# Refining a nanobody against a YCII-related protein, edit by edit

The target is a YCII-related domain-containing protein from Micrococcales, and the sequence used here may be just one domain of it.

Target sequence: MKHLLLIPNNPDTWKTIDPAEIDAIMQAHTSLQQELLASGEFVEASELSEEAKFVTSNDGKYTVTDGPFIETKEFMAGYYIVDCVDMERAVEIAGKLGEAKLWPIEIRRINA

Starting nanobody (VHH) sequence: QVQLVETGGGLVQPGGSLRLSCAASGFTFSDYWMGWARQVPGKGLEWVSRINDDGRTHYQDSVKGRFTISRDNAKSTVYLQMNSLKPEDTAVYYCAKISLRVAGQVYLWGQGTQVTVSS

Co-folded model of the target and the binder:
Amino acid sequence: MKHLLLIPNNPDTWKTIDPAEIDAIMQAHTSLQQELLASGEFVEASELSEEAKFVTSNDGKYTVTDGPFIETKEFMAGYYIVDCVDMERAVEIAGKLGEAKLWPIEIRRINA
Amino acid sequence: QVQLVETGGGLVQPGGSLRLSCAASGFTFSDYWMGWARQVPGKGLEWVSRINDDGRTHYQDSVKGRFTISRDNAKSTVYLQMNSLKPEDTAVYYCAKISLRVAGQVYLWGQGTQVTVSS
Repeated sequence: MKHLLLIPNNPDTWKTIDPAEIDAIMQAHTSLQQELLASGEFVEASELSEEAKFVTSNDGKYTVTDGPFIETKEFMAGYYIVDCVDMERAVEIAGKLGEAKLWPIEIRRINA
Repeated sequence: QVQLVETGGGLVQPGGSLRLSCAASGFTFSDYWMGWARQVPGKGLEWVSRINDDGRTHYQDSVKGRFTISRDNAKSTVYLQMNSLKPEDTAVYYCAKISLRVAGQVYLWGQGTQVTVSS
């Protein structure tokens, strides 16, 4: 069953992270992707653009903005799609990401 | 289309030096971190060095003091100067474009360049 793992980022936190922690995060991504390829659980992973558009509808009119009025630095920076047996396995996979120590990883089953 | 082309590998004796180059195209080079990883025979990929968009550098412990990463934003090129080479440095070396937002999501590699350190 396919699961989406959403990886957030906070640029202010990111800029201040110890270089050794950044290296550990980078190695964890490399190691996890090799594991998932070997087990057949890897579907895809990618970064997301920091640029975002937000669309709302009010009285039949659409409003498009580049972001919320109050500045927020957090954004969805990347994702994995994994094909694994259940949500418990998806939780195990997400727990191997170094970002899980910094902020929560959101997991959603893809109901195709 | 993003392209990364590594050059400068070869055969060298222990204690020798090599300079690797990576020509990048298809993206705004100055906006991204760049790095070098290596595929050691019989092992997985390991990160060797990275250089941030602001020019700050980082190295794995085994290469500190021997390897120097640099970038030339005008030429869209990243370099790895490798001095005091050891047999354990033998690997295929890959250039990487690194996302500032999701560190370590390595999915854009060049073809790699072979470095062999042997007597």

The site combines helices and strands. The target's helices contribute nonpolar side chains such as Trp14, Pro19, Ile22 and Met26, mixed with the polar Asp23, His29, Thr30 and Gln33. Its strands add Ile7, Asn9, Ala45, Ser46, Glu47, Phe75 and the stretch from Ala77 to Tyr80.

Every structure and outcome here is computed, and none is measured in an assay. Each variant is made from the best design so far and compared with it. Edits always refer to the nanobody, whose binding loops are CDR1, CDR2 and CDR3. The starting design cannot be placed reliably on the target, so its contacts are unknown.

## 1. Arg50 to Phe

Arg50 in CDR2, with no known partner in the starting design, becomes an aromatic Phe. Computed binding goes down. The variant has no dependable pose either, so contacts cannot show whether the lost charge or the added ring is responsible.

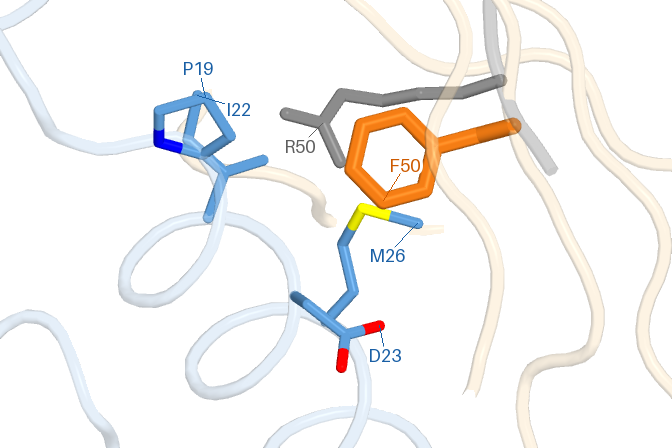
Arg50 to Phe, with the old side chain in gray, the new one in orange, and target residues Pro19, Ile22, Asp23 and Met26 in blue. Here and below, any dashes link polar atoms that lie close in one sampled model; the text goes by what most predictions agree on, which may be fewer bonds.

## 2. Ile98 to Asp

In CDR3, Ile98 to Asp exchanges a branched hydrocarbon for a short acid. The edit is computed to be unfavorable, and the placement stays uncertain. Taking a charge out of water is costly, which could matter if this position is partly buried.

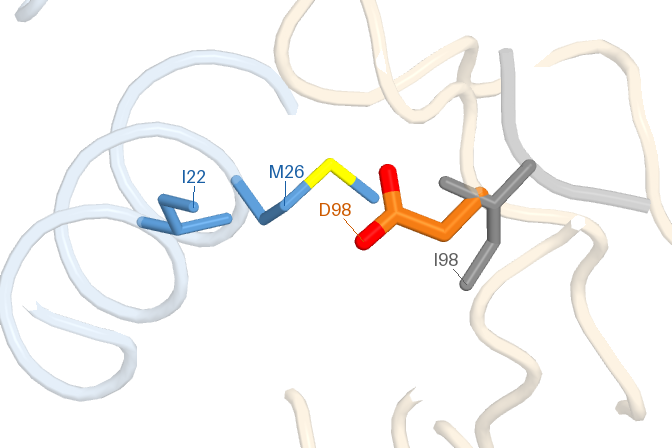
Ile98 to Asp, shown with Ile22 and Met26 of the target.

## 3. Gln105 to Ala

Further along CDR3, the long, polar Gln105 is trimmed to Ala. Predicted binding is about the same, and the edit is not kept. This variant does settle into a readable pose, with Ala105 against the target's His29, but a visible contact need not bring an advantage.

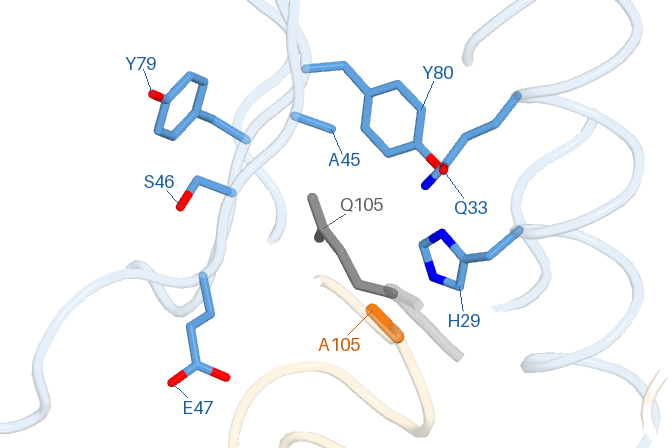
Gln105 to Ala among target residues including His29, Gln33, Ala45 and Ser46.

## 4. Arg50 to Leu

Arg50 to Leu keeps a sizeable aliphatic side chain in CDR2 but removes the charged tip. The variant underperforms the starting design in silico. It offers no trustworthy contacts, though the result suggests that nonpolar bulk cannot stand in for Arg.

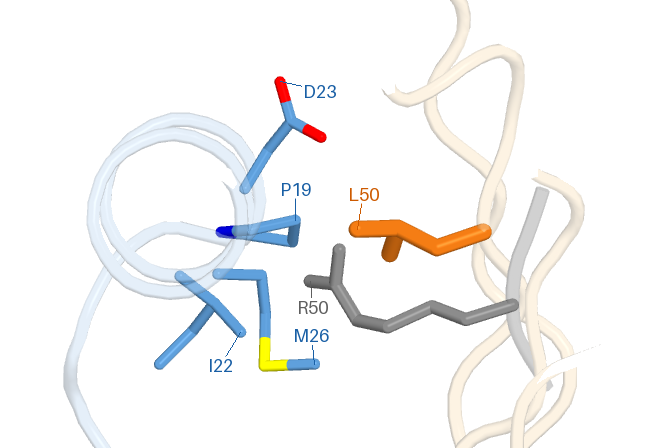
Arg50 to Leu beside the target's Pro19, Ile22, Asp23 and Met26.

## 5. Arg50 to Asn

The same position now takes Asn, a short, neutral side chain able to form hydrogen bonds. It comes out behind in the prediction, again without a clear pose. Polarity alone apparently does not replace the reach or charge of Arg.

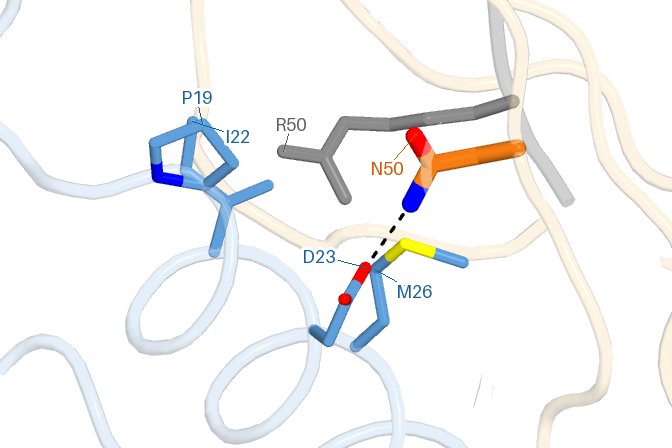
Arg50 to Asn, with target residues Pro19, Ile22, Asp23 and Met26.

## 6. Ser99 to Lys

Ser99 to Lys puts a long, positive side chain where CDR3 has a small hydroxyl. This design is expected to be a weaker binder. Either size or charge could be the problem, and the structure is too uncertain to separate them.

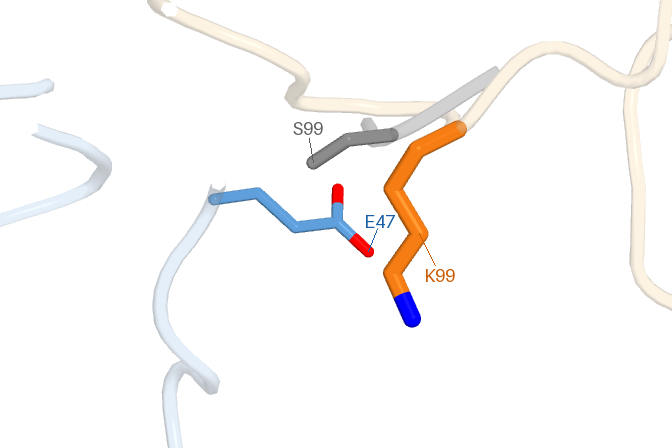
Ser99 to Lys near Glu47 of the target.

## 7. His58 to Asn

His58 in CDR2 trades its ring for the smaller amide of Asn. Computed binding drops, leaving the starting design in place. The ring may supply useful surface, but neither design has a pose firm enough to confirm it.

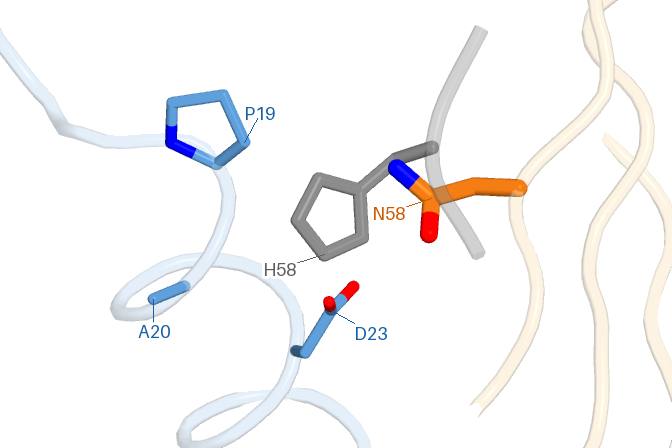
His58 to Asn alongside target residues Pro19, Ala20 and Asp23.

## 8. Gln105 to Val

Gln105, whose contacts are unknown, is replaced with the compact, branched Val. Computed binding goes up, and this becomes the best design so far.

The nanobody now has a defined pose, in which Val105 rests against the target's His29, Ala45 and Ser46, spanning a helix and a strand. Ala at this position reaches only the histidine. The two extra methyl groups of Val probably fill the space better without bringing in a polar group.

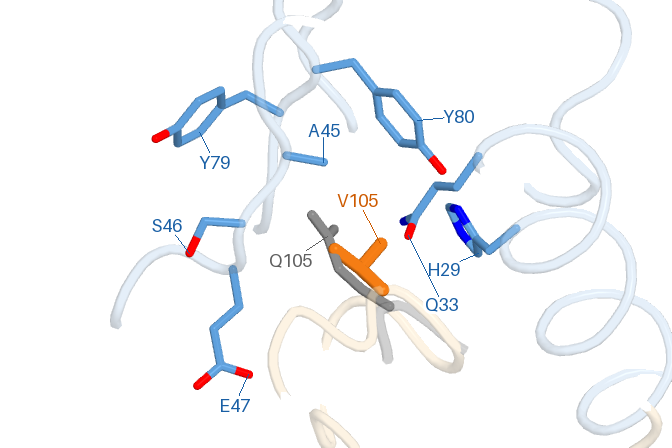
Gln105 to Val, with surrounding target residues including His29, Ala45, Ser46 and Tyr80.

## 9. Arg50 to His

With Val105 carried forward, Arg50 can be seen forming a salt bridge with the target's Asp23, lying against its Ile22 and Met26, and donating a hydrogen bond to its Pro19 backbone. Changing this residue to His is computed to be unfavorable, and the pose becomes uncertain. His is shorter and mostly uncharged at neutral pH, so it is unlikely to preserve the salt bridge.

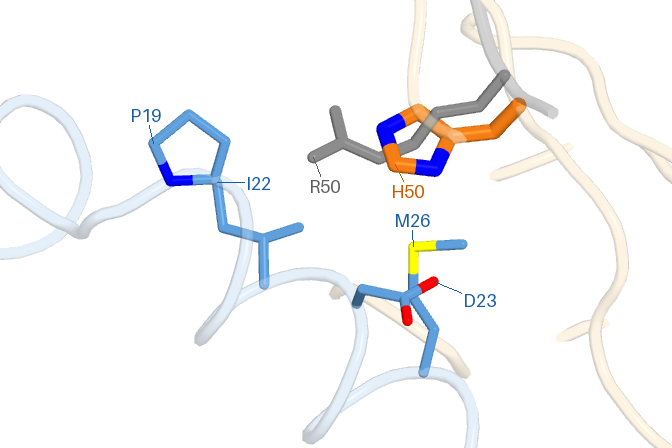
Arg50 to His, drawn with Pro19, Ile22, Asp23 and Met26 of the target.

## 10. Gly104 to Thr

Gly104 in CDR3, which only grazes the target's Met26, His29, Thr30 and Gln33, becomes Thr. The prediction is essentially level, so Gly stays. Thr104 both touches and hydrogen-bonds to the target's His29. That gain may be offset by the cost of fitting a branched residue where the backbone was flexible.

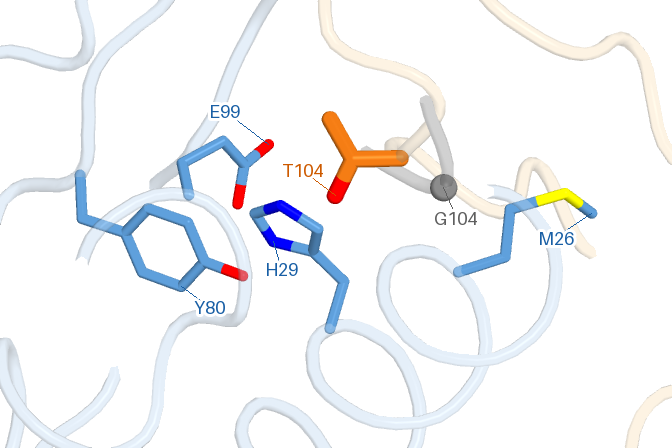
Gly104 to Thr among target residues Met26, His29, Tyr80 and Glu99.

## 11. Arg50 to Ser

Arg50 to Ser cuts back the side chain that pairs with the target's Asp23 and covers its Ile22 and Met26. Computed binding falls sharply, and no reliable pose remains. Ser probably gives up both of Arg's contributions at once, the charged tip and the long stalk that packs against nonpolar neighbors.

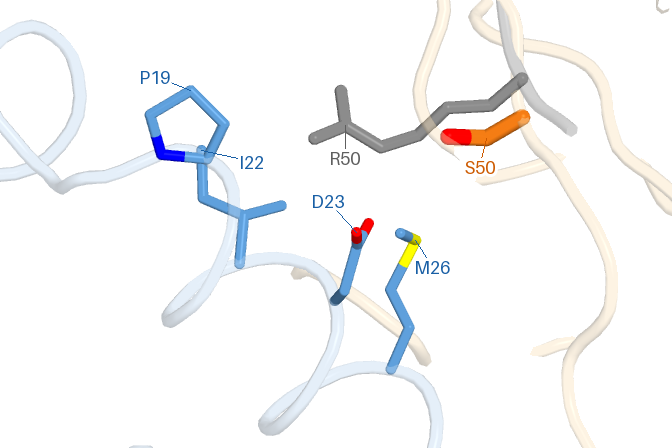
Arg50 to Ser next to the target's Pro19, Ile22, Asp23 and Met26.

## 12. Trp33 to Phe

Trp33 in CDR1 leans on the target's Ile22, and Phe offers a smaller aromatic ring in its place. The variant comes out behind in the prediction and loses its clear placement. The broader indole may be needed to cover the isoleucine or to support the neighboring loops.

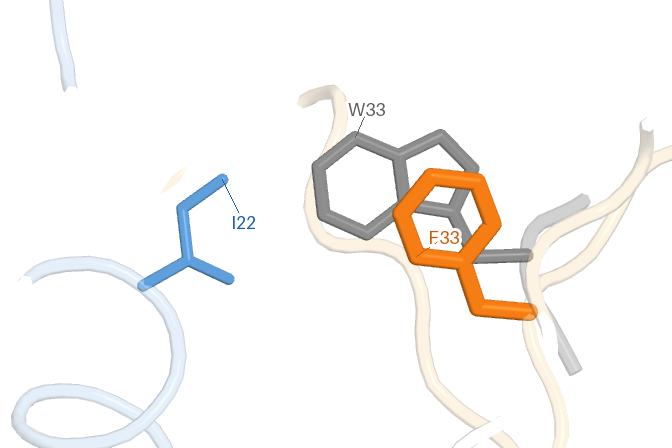
Trp33 to Phe with target residue Ile22.

## 13. Ala103 to Gly

Ala103 in CDR3 contacts the target's Trp14, and its backbone hydrogen-bonds to the target's His29. With Gly here, the design underperforms in silico and its pose is unresolved. Removing the methyl group plausibly costs a nonpolar contact and also loosens the loop, since the next residue is already Gly.

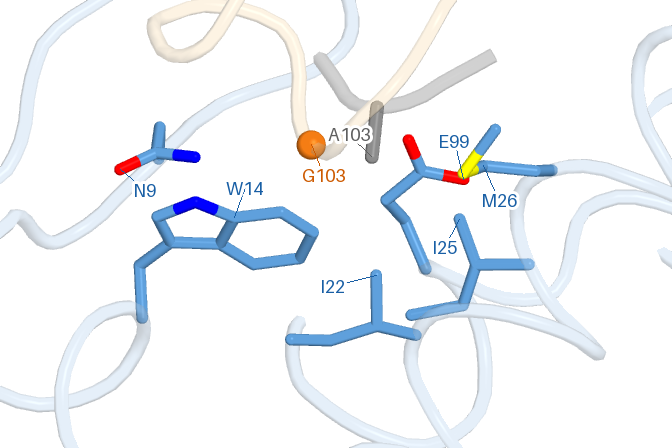
Ala103 to Gly amid target residues including Trp14, Ile22, Ile25 and Met26.

## 14. Val105 to Glu

Val105 to Glu places an acid at the position that meets the target's His29, Ala45 and Ser46. The result is expected to be a far weaker binder, and it cannot be placed with confidence. A spot that suits Val would probably bury part of the carboxylate, and the target's nearby Glu47 could add repulsion.

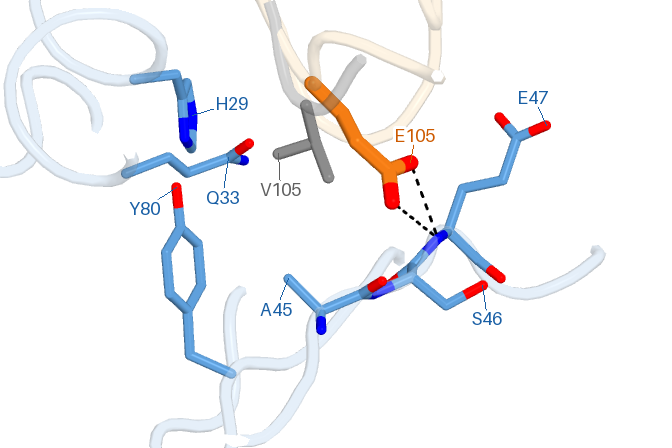
Val105 to Glu, shown with target residues including His29, Ala45, Ser46 and Glu47.

## 15. Ile98 to Leu and Val105 to Glu

Two CDR3 edits come together. Ile98, which lies against the target's Met26, becomes Leu, while Val105, which meets the target's His29, Ala45 and Ser46, becomes Glu. Computed binding goes down, with no dependable pose, and neither edit is kept.

Glu105 is enough to account for a loss. The drop is less severe than with that edit alone, but no contacts explain the difference, and it does not show that Leu98 would help alongside Val105.

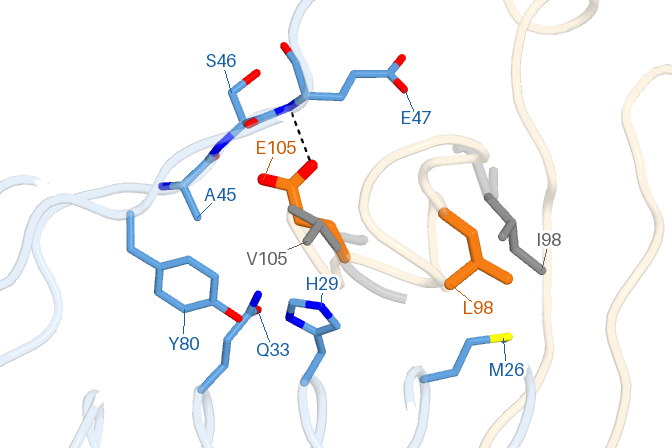
Ile98 to Leu and Val105 to Glu, with target residues including Met26, His29, Ala45 and Ser46.

## 16. Leu100 to Pro

Leu100 in CDR3, whose only contact is a backbone hydrogen bond to the target's Trp14, becomes Pro. This variant outperforms the best design so far in silico, and Pro100 is carried forward with Val105.

The hydrogen bond survives, and the nanobody's Tyr32 gains packing against the target's Glu47. Because the Pro ring restricts the backbone, it may hold CDR3 in a shape that suits the site. An edit can thus help without adding a contact of its own.

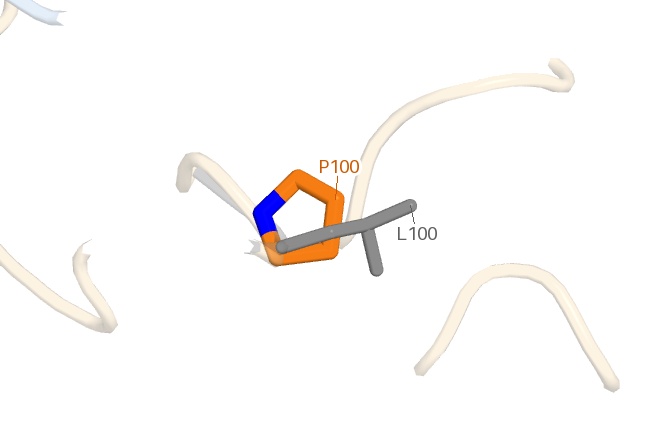
Leu100 to Pro, with no target residue close enough to be drawn.

## 17. Arg50 to Tyr

In the updated design, Arg50 still pairs with the target's Asp23 and touches its Ile22 and Met26. Substituting Tyr is computed to be unfavorable.

Here the pose holds. Tyr50 hydrogen-bonds to the target's Asp23 and keeps the Met26 contact, but loses the one with Ile22. A neutral hydrogen bond seems a poor substitute for the salt bridge, which fits the losses with Phe, Leu, Asn, His and Ser.

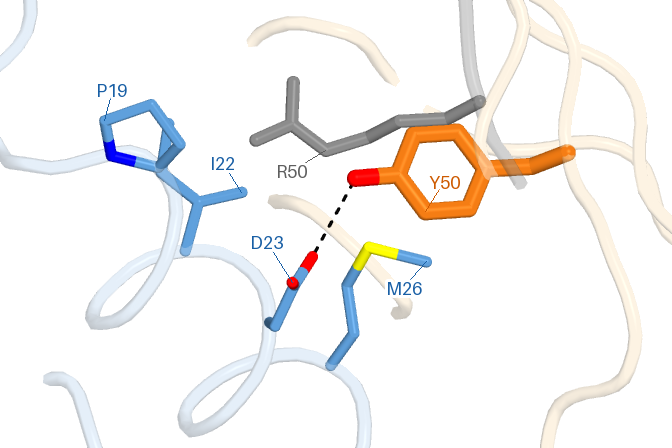
Arg50 to Tyr facing target residues Pro19, Ile22, Asp23 and Met26.

## 18. Ser99 to Gly

Ser99 sits against the target's Glu47 and hydrogen-bonds to it, and Gly removes its side chain altogether. Computed binding hardly moves, so Ser is retained.

Gly99 only brushes that glutamate. The nanobody's Tyr32 loses its contacts with it too, and Pro100 loses its hydrogen bond to the target's Trp14. Meanwhile Val105 picks up the target's Ile7 and Glu47, and the nanobody's Tyr107 reaches the target's Met26. The gains and losses appear to cancel.

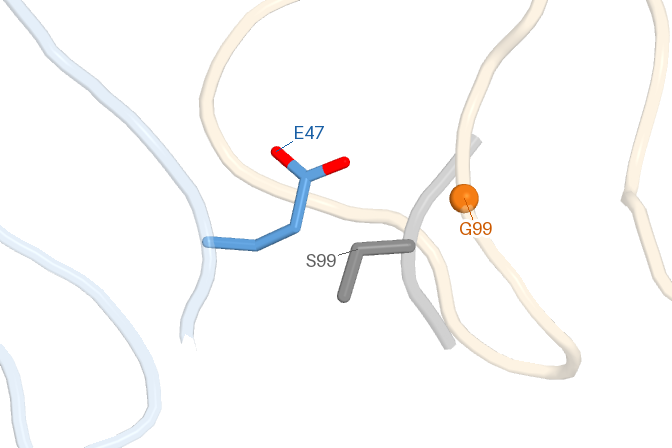
Ser99 to Gly beside the target's Glu47.

## 19. Arg101 to Val and Ala103 to Pro

This CDR3 variant combines Arg101 to Val with Ala103 to Pro. Arg101 forms a salt bridge with the target's Glu47, touches its Phe75 and makes a backbone hydrogen bond to its Asn9. Ala103 rests on the target's Trp14. The pair comes out ahead in the prediction, and both edits are kept.

Val101 gives up the salt bridge but retains the other two contacts, while Pro103 touches the target's Met26 as well as its Trp14. Added nonpolar packing and a stiffer loop are plausible reasons, though neither edit is tested alone and neither can take the credit.

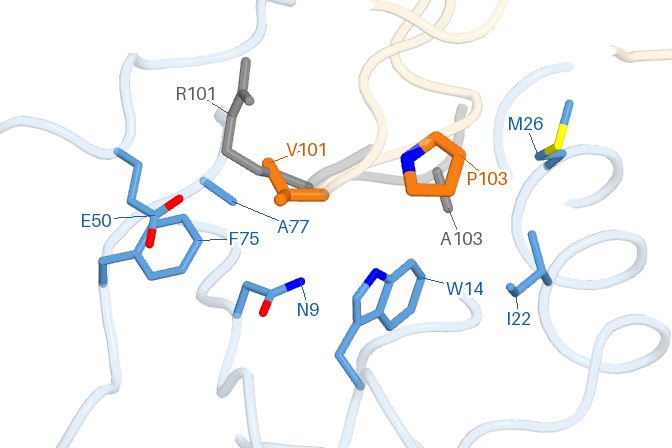
Arg101 to Val and Ala103 to Pro, with target residues including Asn9, Trp14, Met26 and Phe75.

## The best design and what this target wants

The best design overall carries Leu100 to Pro, Arg101 to Val, Ala103 to Pro and Gln105 to Val. It is expected to be a far stronger binder than the start, although its modelled interface is only moderately confident.

Final sequence: QVQLVETGGGLVQPGGSLRLSCAASGFTFSDYWMGWARQVPGKGLEWVSRINDDGRTHYQDSVKGRFTISRDNAKSTVYLQMNSLKPEDTAVYYCAKISPVVPGVVYLWGQGTQVTVSS

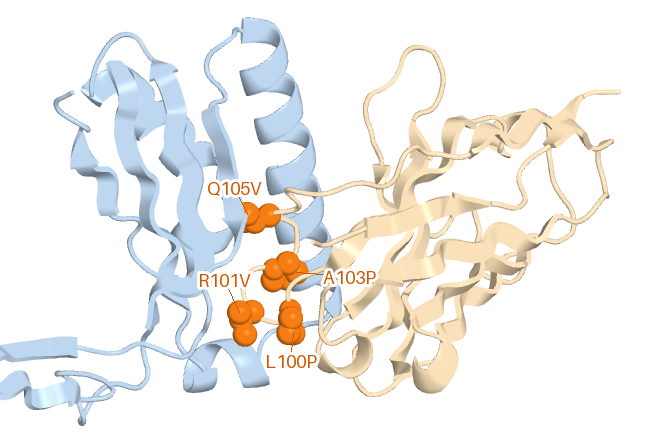
The whole final complex, with the target in pale blue, the nanobody in pale orange and side chains that differ from the start as orange spheres.

The predictions favor a CDR3 rich in compact, nonpolar residues that limit its flexibility. Val suits position 105, against the target's His29, Ala45 and Ser46, and Pro suits position 100. Val101 and Pro103 are favored as a pair, covering the target's Phae75, Trp14 and Met26. Ile98 also meets the target's Met26, while backbone hydrogen bonds tie the loop to the target's Asn9 and Trp14.

Outside CDR3, the predictions prefer Arg at position 50 to every replacement tried, probably because it combines a charge for the target's Asp23 with packing on its Ile22. They also prefer Trp33 to Phe beside that isoleucine, and His58 to Asn beside the target's Pro19.

Other modelled contacts are untested by edits. The nanobody's Val102 lies on the target's Ile7, Glu47, Ala77 and Gly78, and its Tyr32 and Lys97 join Ser99 around that glutamate. Framework residues Leu45 and Trp47 meet the target's Thr30.

The computed results argue against acids at nanobody positions 98 and 105, Lys at 99, Gly at 103 and loss of the long, positive side chain at 50. Gly at 99 and Thr at 104 are tolerated, but bring no predicted gain.